# Fitting a minibinder along an acyltransferase strand and loop

The surface covered by this binder lay near the start of the target chain: a short beta strand, followed by a long loop mixing charged and hydrophobic side chains. Both stretches offered backbone groups that a partner strand could pair with. The target was an acyltransferase from Micrococcaceae, possibly just one domain of it, and the binder was an 83-residue minibinder.

Target sequence: MAPSPEYAVHLGKHVKIYRGNEILGPVVIGDRSFINRDGYVRSQVTIGSRVAIGAYCRLVTDNHELGGPAQRAGKLILAPINIGDGVFIGANVTVIGGVNIGAGSIVGAGAVVTKDVPPNSVVVGVPARVIRTLEG

Starting binder: PVRFRLDFPPPDNDDETTSLTLVALIPGGRAARPHVTVTPDGAVKIQVEAAADGDYAVKPKRTRTDDRVTITAELEPTKKKKK

Here is the predicted structure of the unmutated complex.
Amino acid sequence: MAPSPEYAVHLGKHVKIYRGNEILGPVVIGDRSFINRDGYVRSQVTIGSRVAIGAYCRLVTDNHELGGPAQRAGKLILAPINIGDGVFIGANVTVIGGVNIGAGSIVGAGAVVTKDVPPNSVVVGVPARVIRTLEG
Amino acid sequence: PVRFRLDFPPPDNDDETTSLTLVALIPGGRAARPHVTVTPDGAVKIQVEAAADGDYAVKPKRTRTDDRVTITAELEPTKKKKK
């Protein structure tokens, strides 16, 4: 049993967090990033610098292994999420645990990101997929 | 005791108010959700969302180093009330 937990949130310079965001540390948010209203950020999320995150986003690091039919939610899994510098995430996006979103990428509003996103890419949809590569 | 920590550089004239709910998990499967507001002049306001029975108090402490302001807080069980 670990000693008393510390739920740490580290903010860089000029970070803006709009109302209604819930954050469970540890979380790091780099310089000049913002998170628009009513988001949800679970532990072990690292957000880089100059990242823009739209309203109603969910960065969910926790999941469960596949259990049997009596209880499909098996063993708890925690897997970090990393958001690279300069990323733009549209409103109402869900990112699941273990995903790395490469620097400079854009995630379309309403997307569910279940796999890593390469740098400088536009991903959209449920599940999100790359529809365009941007100039780096 | 369960603790939370928020650390940030001192705001300057161009910064806006920061507002967020820090989540701290407490024994028994519940969570405390203090709401923290930091204004550009560096004032800090902490509100604890009412629990079903008001079991915990937030005891914030503010420290400042060269380039950082650190807010730590411990969640302490409240004493039974007498009125």

All structures and binding outcomes here were computational predictions, and none was measured.

In the starting model, the binder's first strand ran beside the target's strand, Glu6 to Leu11. Its second strand paired with the target's loop at Ile17, Asn21 and Ile23, and the connecting binder loop passed the target's His14. Each step made a pair of mutations in the parent, meaning the best design up to that point.

## The paired strands and their flanks

Step 1 made D7V+V23Y, and predicted affinity fell sharply. In the parent, the binder's Asp7 hydrogen-bonded to the target's His10, while binder Val23 rested against target Glu22, Ile23 and Leu24. The variant could not be placed reliably on the target. A tyrosine may have been too bulky for the valine's place, but this step alone could not separate that from the loss of the aspartate.

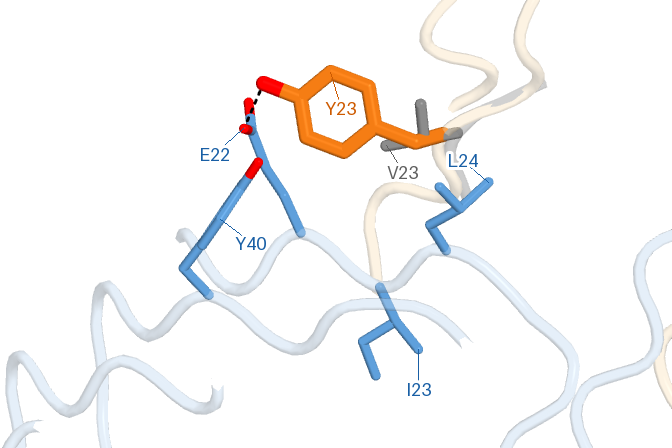
V23Y beside target Glu22, Ile23, Leu24 and Tyr40, with the old side chain in gray, the new one in orange and target residues in blue. Here and below, any dashes link polar atoms that lie close in one sampled model; the text counts only contacts that most of the models share.

Incorporating S19V+R68S in step 2 greatly reduced modelled affinity. The binder's Ser19 had paired its backbone with target Ile17, and binder Arg68 had reached from a later strand to hydrogen-bond with the backbone of target Leu11. No dependable binding arrangement emerged. Serine was probably too short to replace the arginine, although the branched valine could also have contributed.

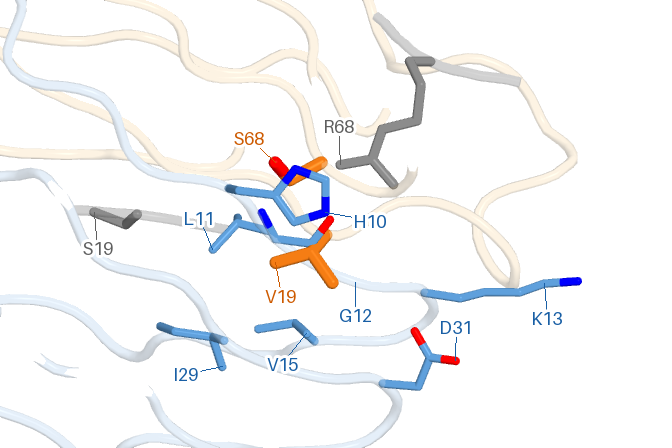
S19V+R68S laid onto the parent's pose, near target His10, Leu11, Gly12, Lys13 and Val15.

Versus the parent, the F8D+R68K variant of step 3 was predicted to be a much weaker binder. Both mutations touched the surroundings of the target's Leu11, where binder Phe8 had supplied packing and binder Arg68 a hydrogen bond. The variant's position was uncertain. Putting a charge beside a leucine was a plausible cost, and keeping a positive charge at binder position 68 was not enough to preserve the interface.

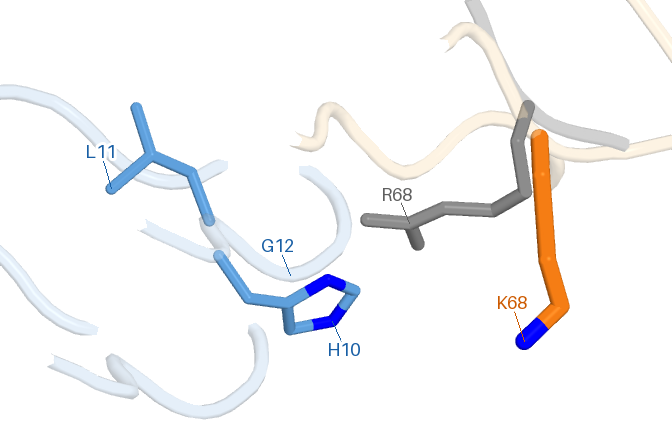
R68K with target His10, Leu11 and Gly12.

When the binder carried F4L+N13G in step 4, its predicted affinity rose substantially, and this design became the parent. The direct contacts explained little. Binder residue 4, on the first strand, only grazed target Tyr7 as either phenylalanine or leucine, and binder residue 13 made no lasting target contact before or after.

Elsewhere, the binder's Asp12 gained a hydrogen bond to target His14, while binder Arg3 lost its salt bridge to target Glu6. Glycine allows backbone angles that most residues resist, so it may have let the connecting loop settle more favorably. Neither mutation was tested alone, however, and the credit belonged to the pair.

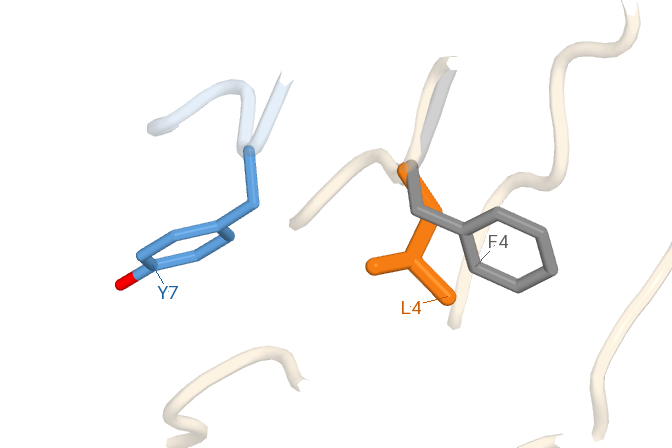
F4L beside target Tyr7.

Adding T17L+L20A in step 5 cut computed affinity heavily. On the binder's second strand, Leu20 had lain against both Ile17 and Ile23 of the target, whereas alanine reached only Ile23. The new leucine at binder position 17 merely brushed target Ile17, as the threonine had. The bond from binder Asp12 to target His14 also disappeared, along with the contact between binder Leu25 and target Leu24. A likely reading was that the target's isoleucines needed a side chain large enough to span them.

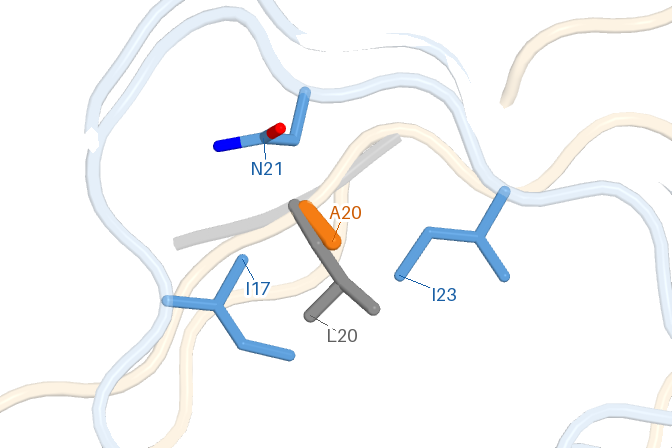
L20A with target Ile17, Asn21 and Ile23.

In step 6, L4D+D7T gave what was expected to be a far weaker binder than the parent. Binder Leu4 had sat at the fringe of target Tyr7, and binder Asp7 had bonded to target His10 while pairing with the target's strand. The variant had no convincing docked structure. Aspartate is a poor strand former and costly to bury, so position 4 was a reasonable suspect, though the threonine could not be cleared.

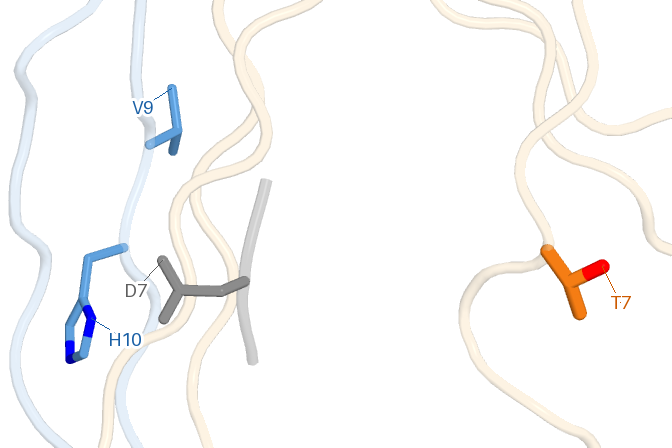
D7T superimposed on the parent's pose, beside target Val9 and His10.

With D7V+T21I in step 7, predicted affinity rose, and both mutations were carried forward. Binder Val7 gave up the hydrogen bond to target His10 but still leaned on that residue and kept its backbone pairing with target Val9 and Leu11. Binder Ile21 kept the threonine's backbone bonds to target Asn21 and Ile23, and extended its packing from target Glu22 to Gly20 and Asn21 as well. The salt bridge from binder Arg3 to target Glu6 returned, while binder Arg68 lost its hydrogen bonds to target His10 and Leu11.

Valine and isoleucine both branch close to the backbone and favor strands, which may have supported the pairing while adding nonpolar contact. The presence of D7V here also shifted suspicion for step 1 toward V23Y, although the parent had changed in between.

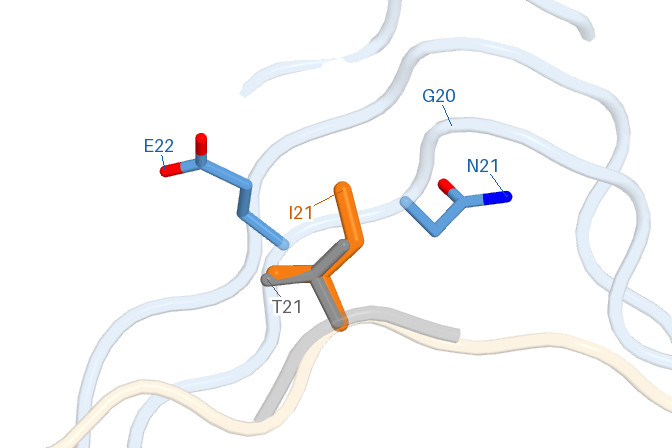
T21I with target Gly20, Asn21 and Glu22.

## Around the target's His14 and its glutamates

Incorporating L6M+D12N in step 8 lowered predicted affinity by a wide margin. Binder Leu6 had contacted target Val9 and Leu11, but methionine retained only Leu11. In the binder's loop, Asn12 scarcely reached target His14, to which the aspartate had hydrogen-bonded. Binder Asp14 also left that histidine, and binder Thr18 lost its bond to the backbone of target Ile17. A new salt bridge and packing between binder Glu16 and target Lys16 did not compensate. These conservative-looking swaps seemed to loosen the strand and loop together.

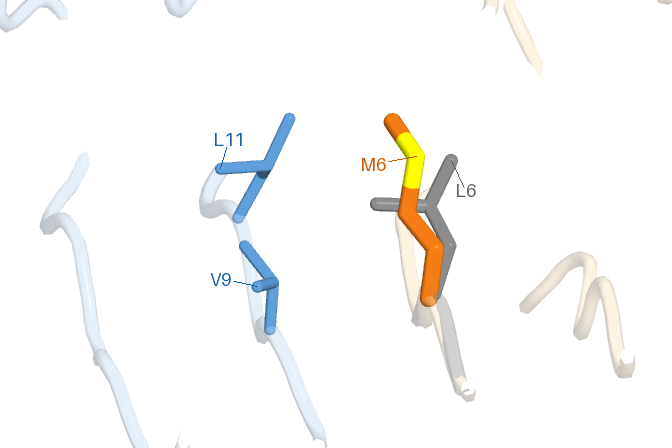
L6M beside target Val9 and Leu11.

Compared with the parent, the D14P+R33E variant of step 9 was modelled as much the weaker binder. Binder Asp14 had rested on target His14, and binder Arg33 had formed a salt bridge with target Glu22. No trustworthy complex was obtained. Reversing the charge probably set one glutamate against another, while proline may have restricted the connecting loop.

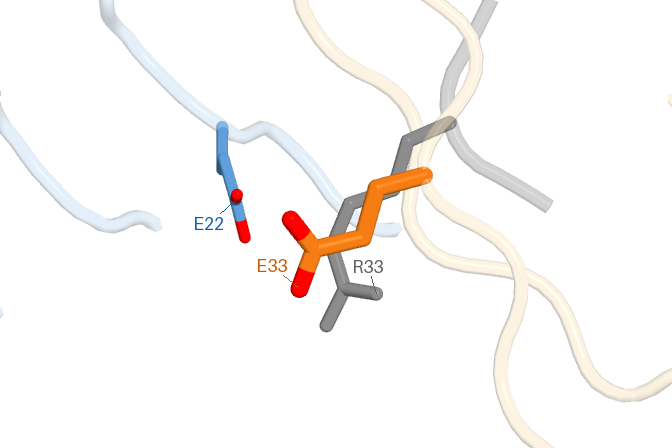
R33E laid onto the parent's pose, with target Glu22.

Once the binder carried R5Y+P9A in step 10, its expected affinity dropped steeply. Binder Arg5 had paired with the backbone of target Tyr7 and Val9, lain across target Glu6 and Ala8, and formed a salt bridge with that glutamate. Binder Pro9 had fitted against target Gly12 and Lys13. The variant's placement was unresolved, but tyrosine could not supply the positive charge, and alanine may have relaxed the bend after the first strand.

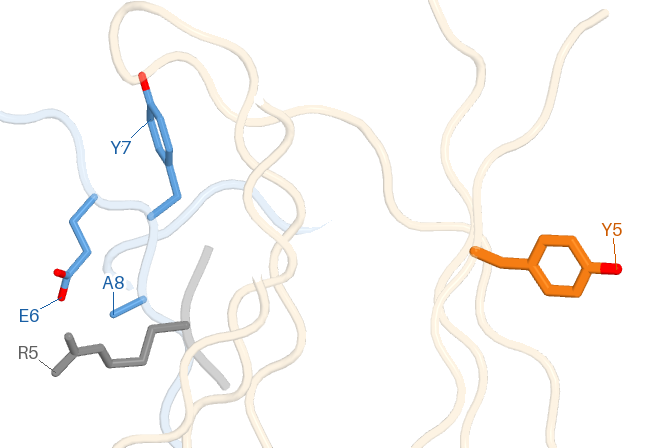
R5Y overlaid on the parent's pose, alongside target Glu6, Tyr7 and Ala8.

Introducing P1L+I21L in step 11 strongly reduced computed affinity. At the binder's tip, Leu1 made a backbone hydrogen bond to target Ser4, where proline had only skimmed the surface. Binder Leu21 preserved the strand pairing and the contact with target Glu22 but no longer covered target Gly20 and Asn21. The salt bridge between binder Arg3 and target Glu6 was lost too. Since leucine and isoleucine are the same size, the result hinted that shape mattered at position 21, although P1L could have shared the blame.

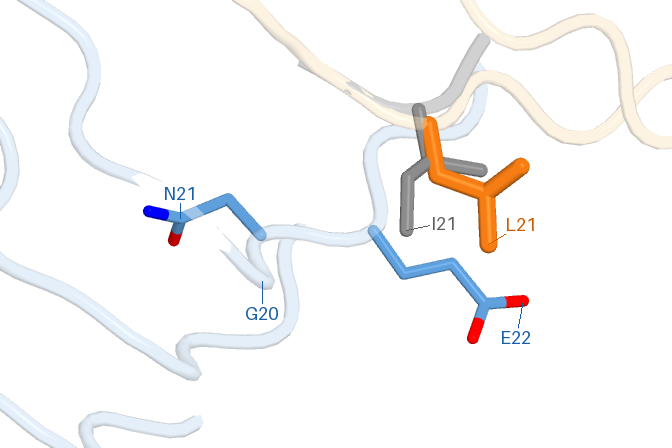
I21L with target Gly20, Asn21 and Glu22.

The D12L+D15S variant of step 12 was predicted to bind far less well than the parent. Binder residue 12 traded its hydrogen bond and packing at target His14 for contact with target Leu11, and binder residue 15 lost its faint touch on the histidine. Binder Glu16 gained a hydrogen bond to target Tyr18, but the binder's Arg3, Asp14 and Thr17 lost interactions with target Glu6, His14 and Lys16, respectively. Together with step 8, this suggested that Asp12 helped hold the loop in place in a way that neither asparagine nor leucine reproduced.

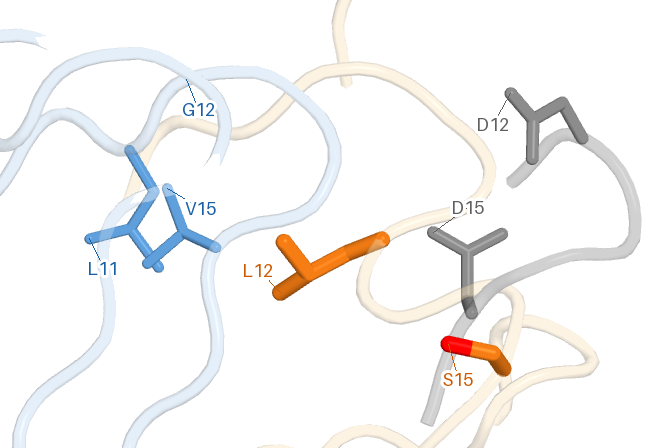
D12L+D15S near target Leu11, Gly12 and Val15, with the parent laid onto the variant's pose.

## Along the strands to the target's Tyr7 and Leu24

With L4I+A24E in step 13, modelled affinity fell a long way. Binder Ala24 had sat against target Tyr7, which binder Leu4 touched only lightly. The variant found no well-defined position. A long, charged glutamate seemed a poor substitute for a small group beside an aromatic ring, though a cost from the isoleucine remained possible.

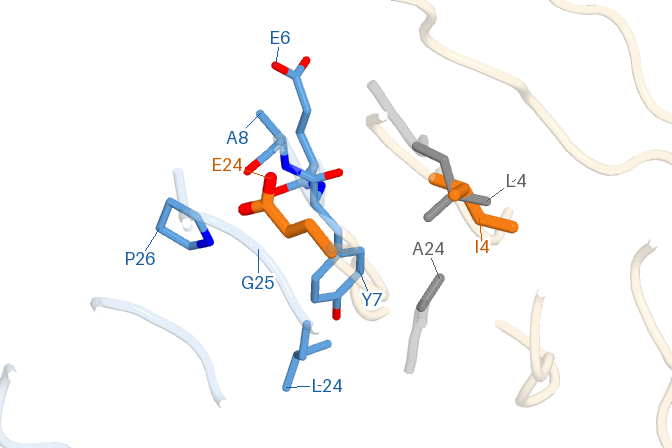
L4I+A24E placed on the parent's pose, near target Glu6, Tyr7, Ala8, Leu24 and Pro26.

Incorporating R5Q+R33A in step 14 brought a large loss of predicted affinity. The binder's Arg5 and Arg33 had formed salt bridges with the target's Glu6 and Glu22, respectively, and both replacements were neutral. With no reliable complex to inspect, lost charge pairing was the simplest inference, and the share due to each arginine was unknown.

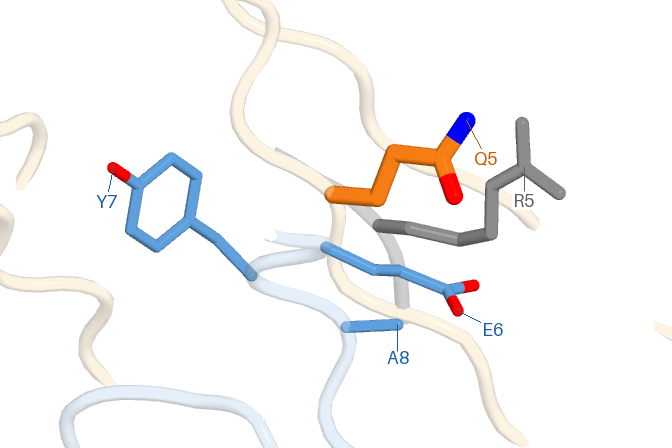
R5Q with target Glu6, Tyr7 and Ala8.

Against the parent, S19A+I21L in step 15 was computed to be the weaker binder by far. Both positions belonged to the binder's second strand, with Ser19 bonded to the backbone of target Ile17 and Ile21 covering target Gly20 through Glu22. How the variant would dock was unclear. I21L had also featured in the loss at step 11, which strengthened the case for isoleucine without isolating it.

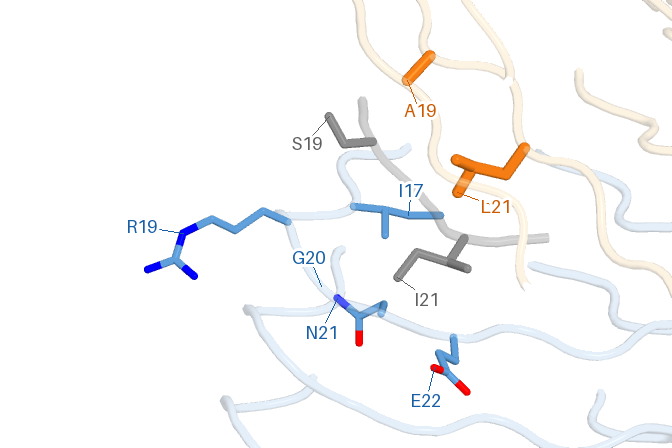
S19A+I21L superimposed on the parent's pose, with target Ile17, Arg19, Gly20, Asn21 and Glu22.

When the binder took on V2K+S19I in step 16, predicted affinity declined severely. Binder Val2 had nestled against target Pro5 and Tyr7, a patch that probably suited lysine less well. The variant gave no credible bound structure. Binder Ser19 had now been replaced by valine, alanine and isoleucine, always in a losing pair. Its backbone bond to target Ile17 did not explain a preference for serine, and bulk could not account for the alanine result.

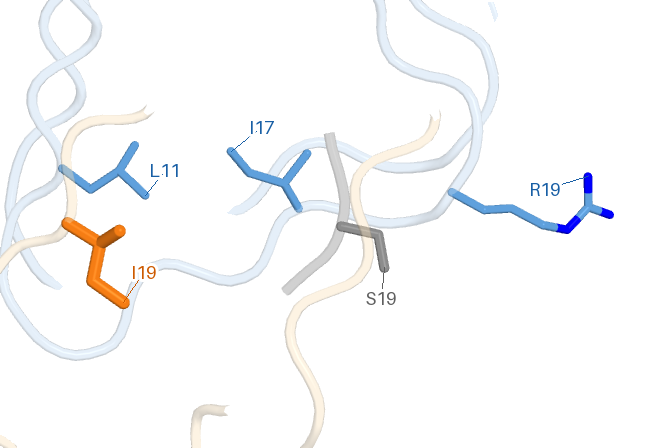
S19I laid onto the parent's pose, near target Leu11, Ile17 and Arg19.

Adding R5K+V23W in step 17 greatly reduced expected affinity. The variant's binding geometry was left in doubt. Lysine kept the charge of binder Arg5 but may have lacked its reach and flat end group against target Glu6. Tryptophan, like tyrosine in step 1, put a large ring where binder Val23 had fitted against target Glu22, Ile23 and Leu24, so crowding was a consistent explanation.

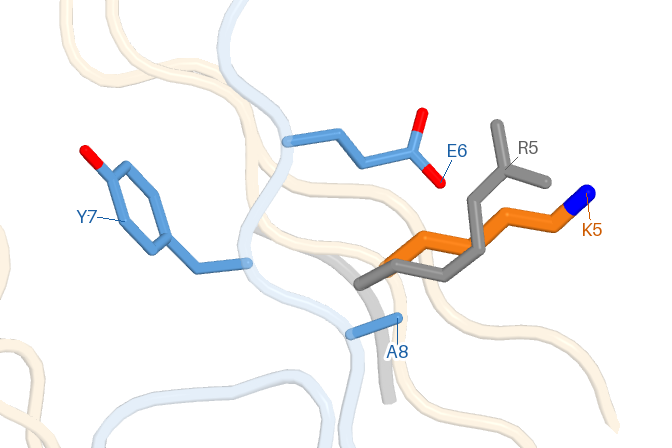
R5K overlaid on the parent's pose, beside target Glu6, Tyr7 and Ala8.

Versus the parent, the V7A+L25K variant of step 18 was predicted to be a much poorer binder. Binder Val7 had covered target His10, while binder Leu25 had contacted target Tyr7 and Leu24 and made a backbone hydrogen bond to that tyrosine. The variant could not be positioned with any certainty. Alanine probably offered less packing and strand support, and lysine brought a charge to a largely hydrophobic patch.

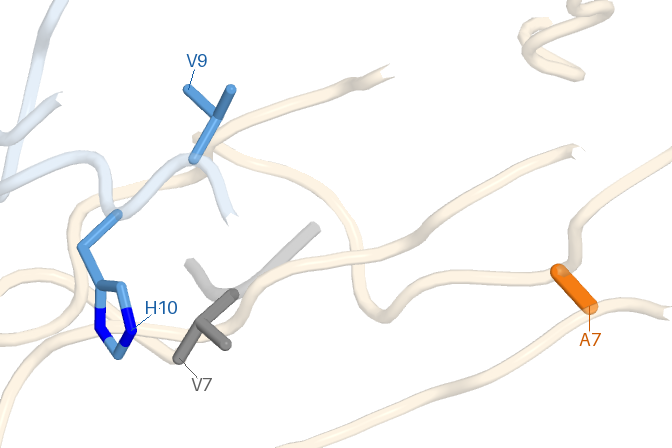
V7A placed on the parent's pose, with target Val9 and His10.

## The interface as a whole

The best design overall came from step 7 and carried F4L+D7V+N13G+T21I. It was predicted to bind far better than the starting design, and its interface was modelled with confidence.

Final binder: PVRLRLVFPPPDGDDETTSLILVALIPGGRAARPHVTVTPDGAVKIQVEAAADGDYAVKPKRTRTDDRVTITAELEPTKKKKK

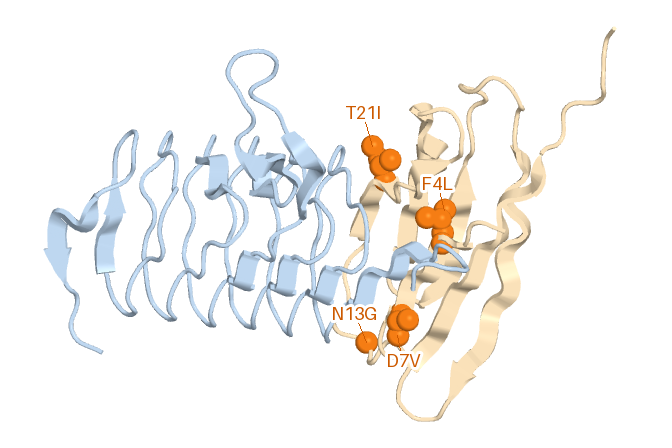
The whole final complex, with the target in pale blue, the binder in pale orange and the side chains that differ from the start as orange spheres.

The predictions favored a binder that paired its backbone with both stretches of the target: binder residues 3, 5 and 7 along target Pro5 to Leu11, and binder residues 19, 21 and 23 along target Ile17 to Ile23. Around that framework, they favored closely fitted nonpolar side chains. Binder Leu6 covered target Val9 and Leu11, binder Leu20 spanned target Ile17 and Ile23, binder Val7 met target His10, and binder Ile21 lay over target Gly20 to Glu22. The binder's Val2, Ala24 and Leu25 gathered around the target's Tyr7.

The favored polar contacts came from binder Arg3 and Arg5 at target Glu6, binder Arg33 at target Glu22, and binder Asp12, with Gly13 beside it, at target His14. Because every mutation came with a partner, the preference at any single position remained an inference. Taken together, the predictions argued against replacing the binder's Arg5, Arg33, Asp12 or Ser19, shrinking its Leu20, swapping its Ile21 for leucine, putting a large aromatic at its position 23, or adding charges where it packed against the target's Tyr7 and Leu11.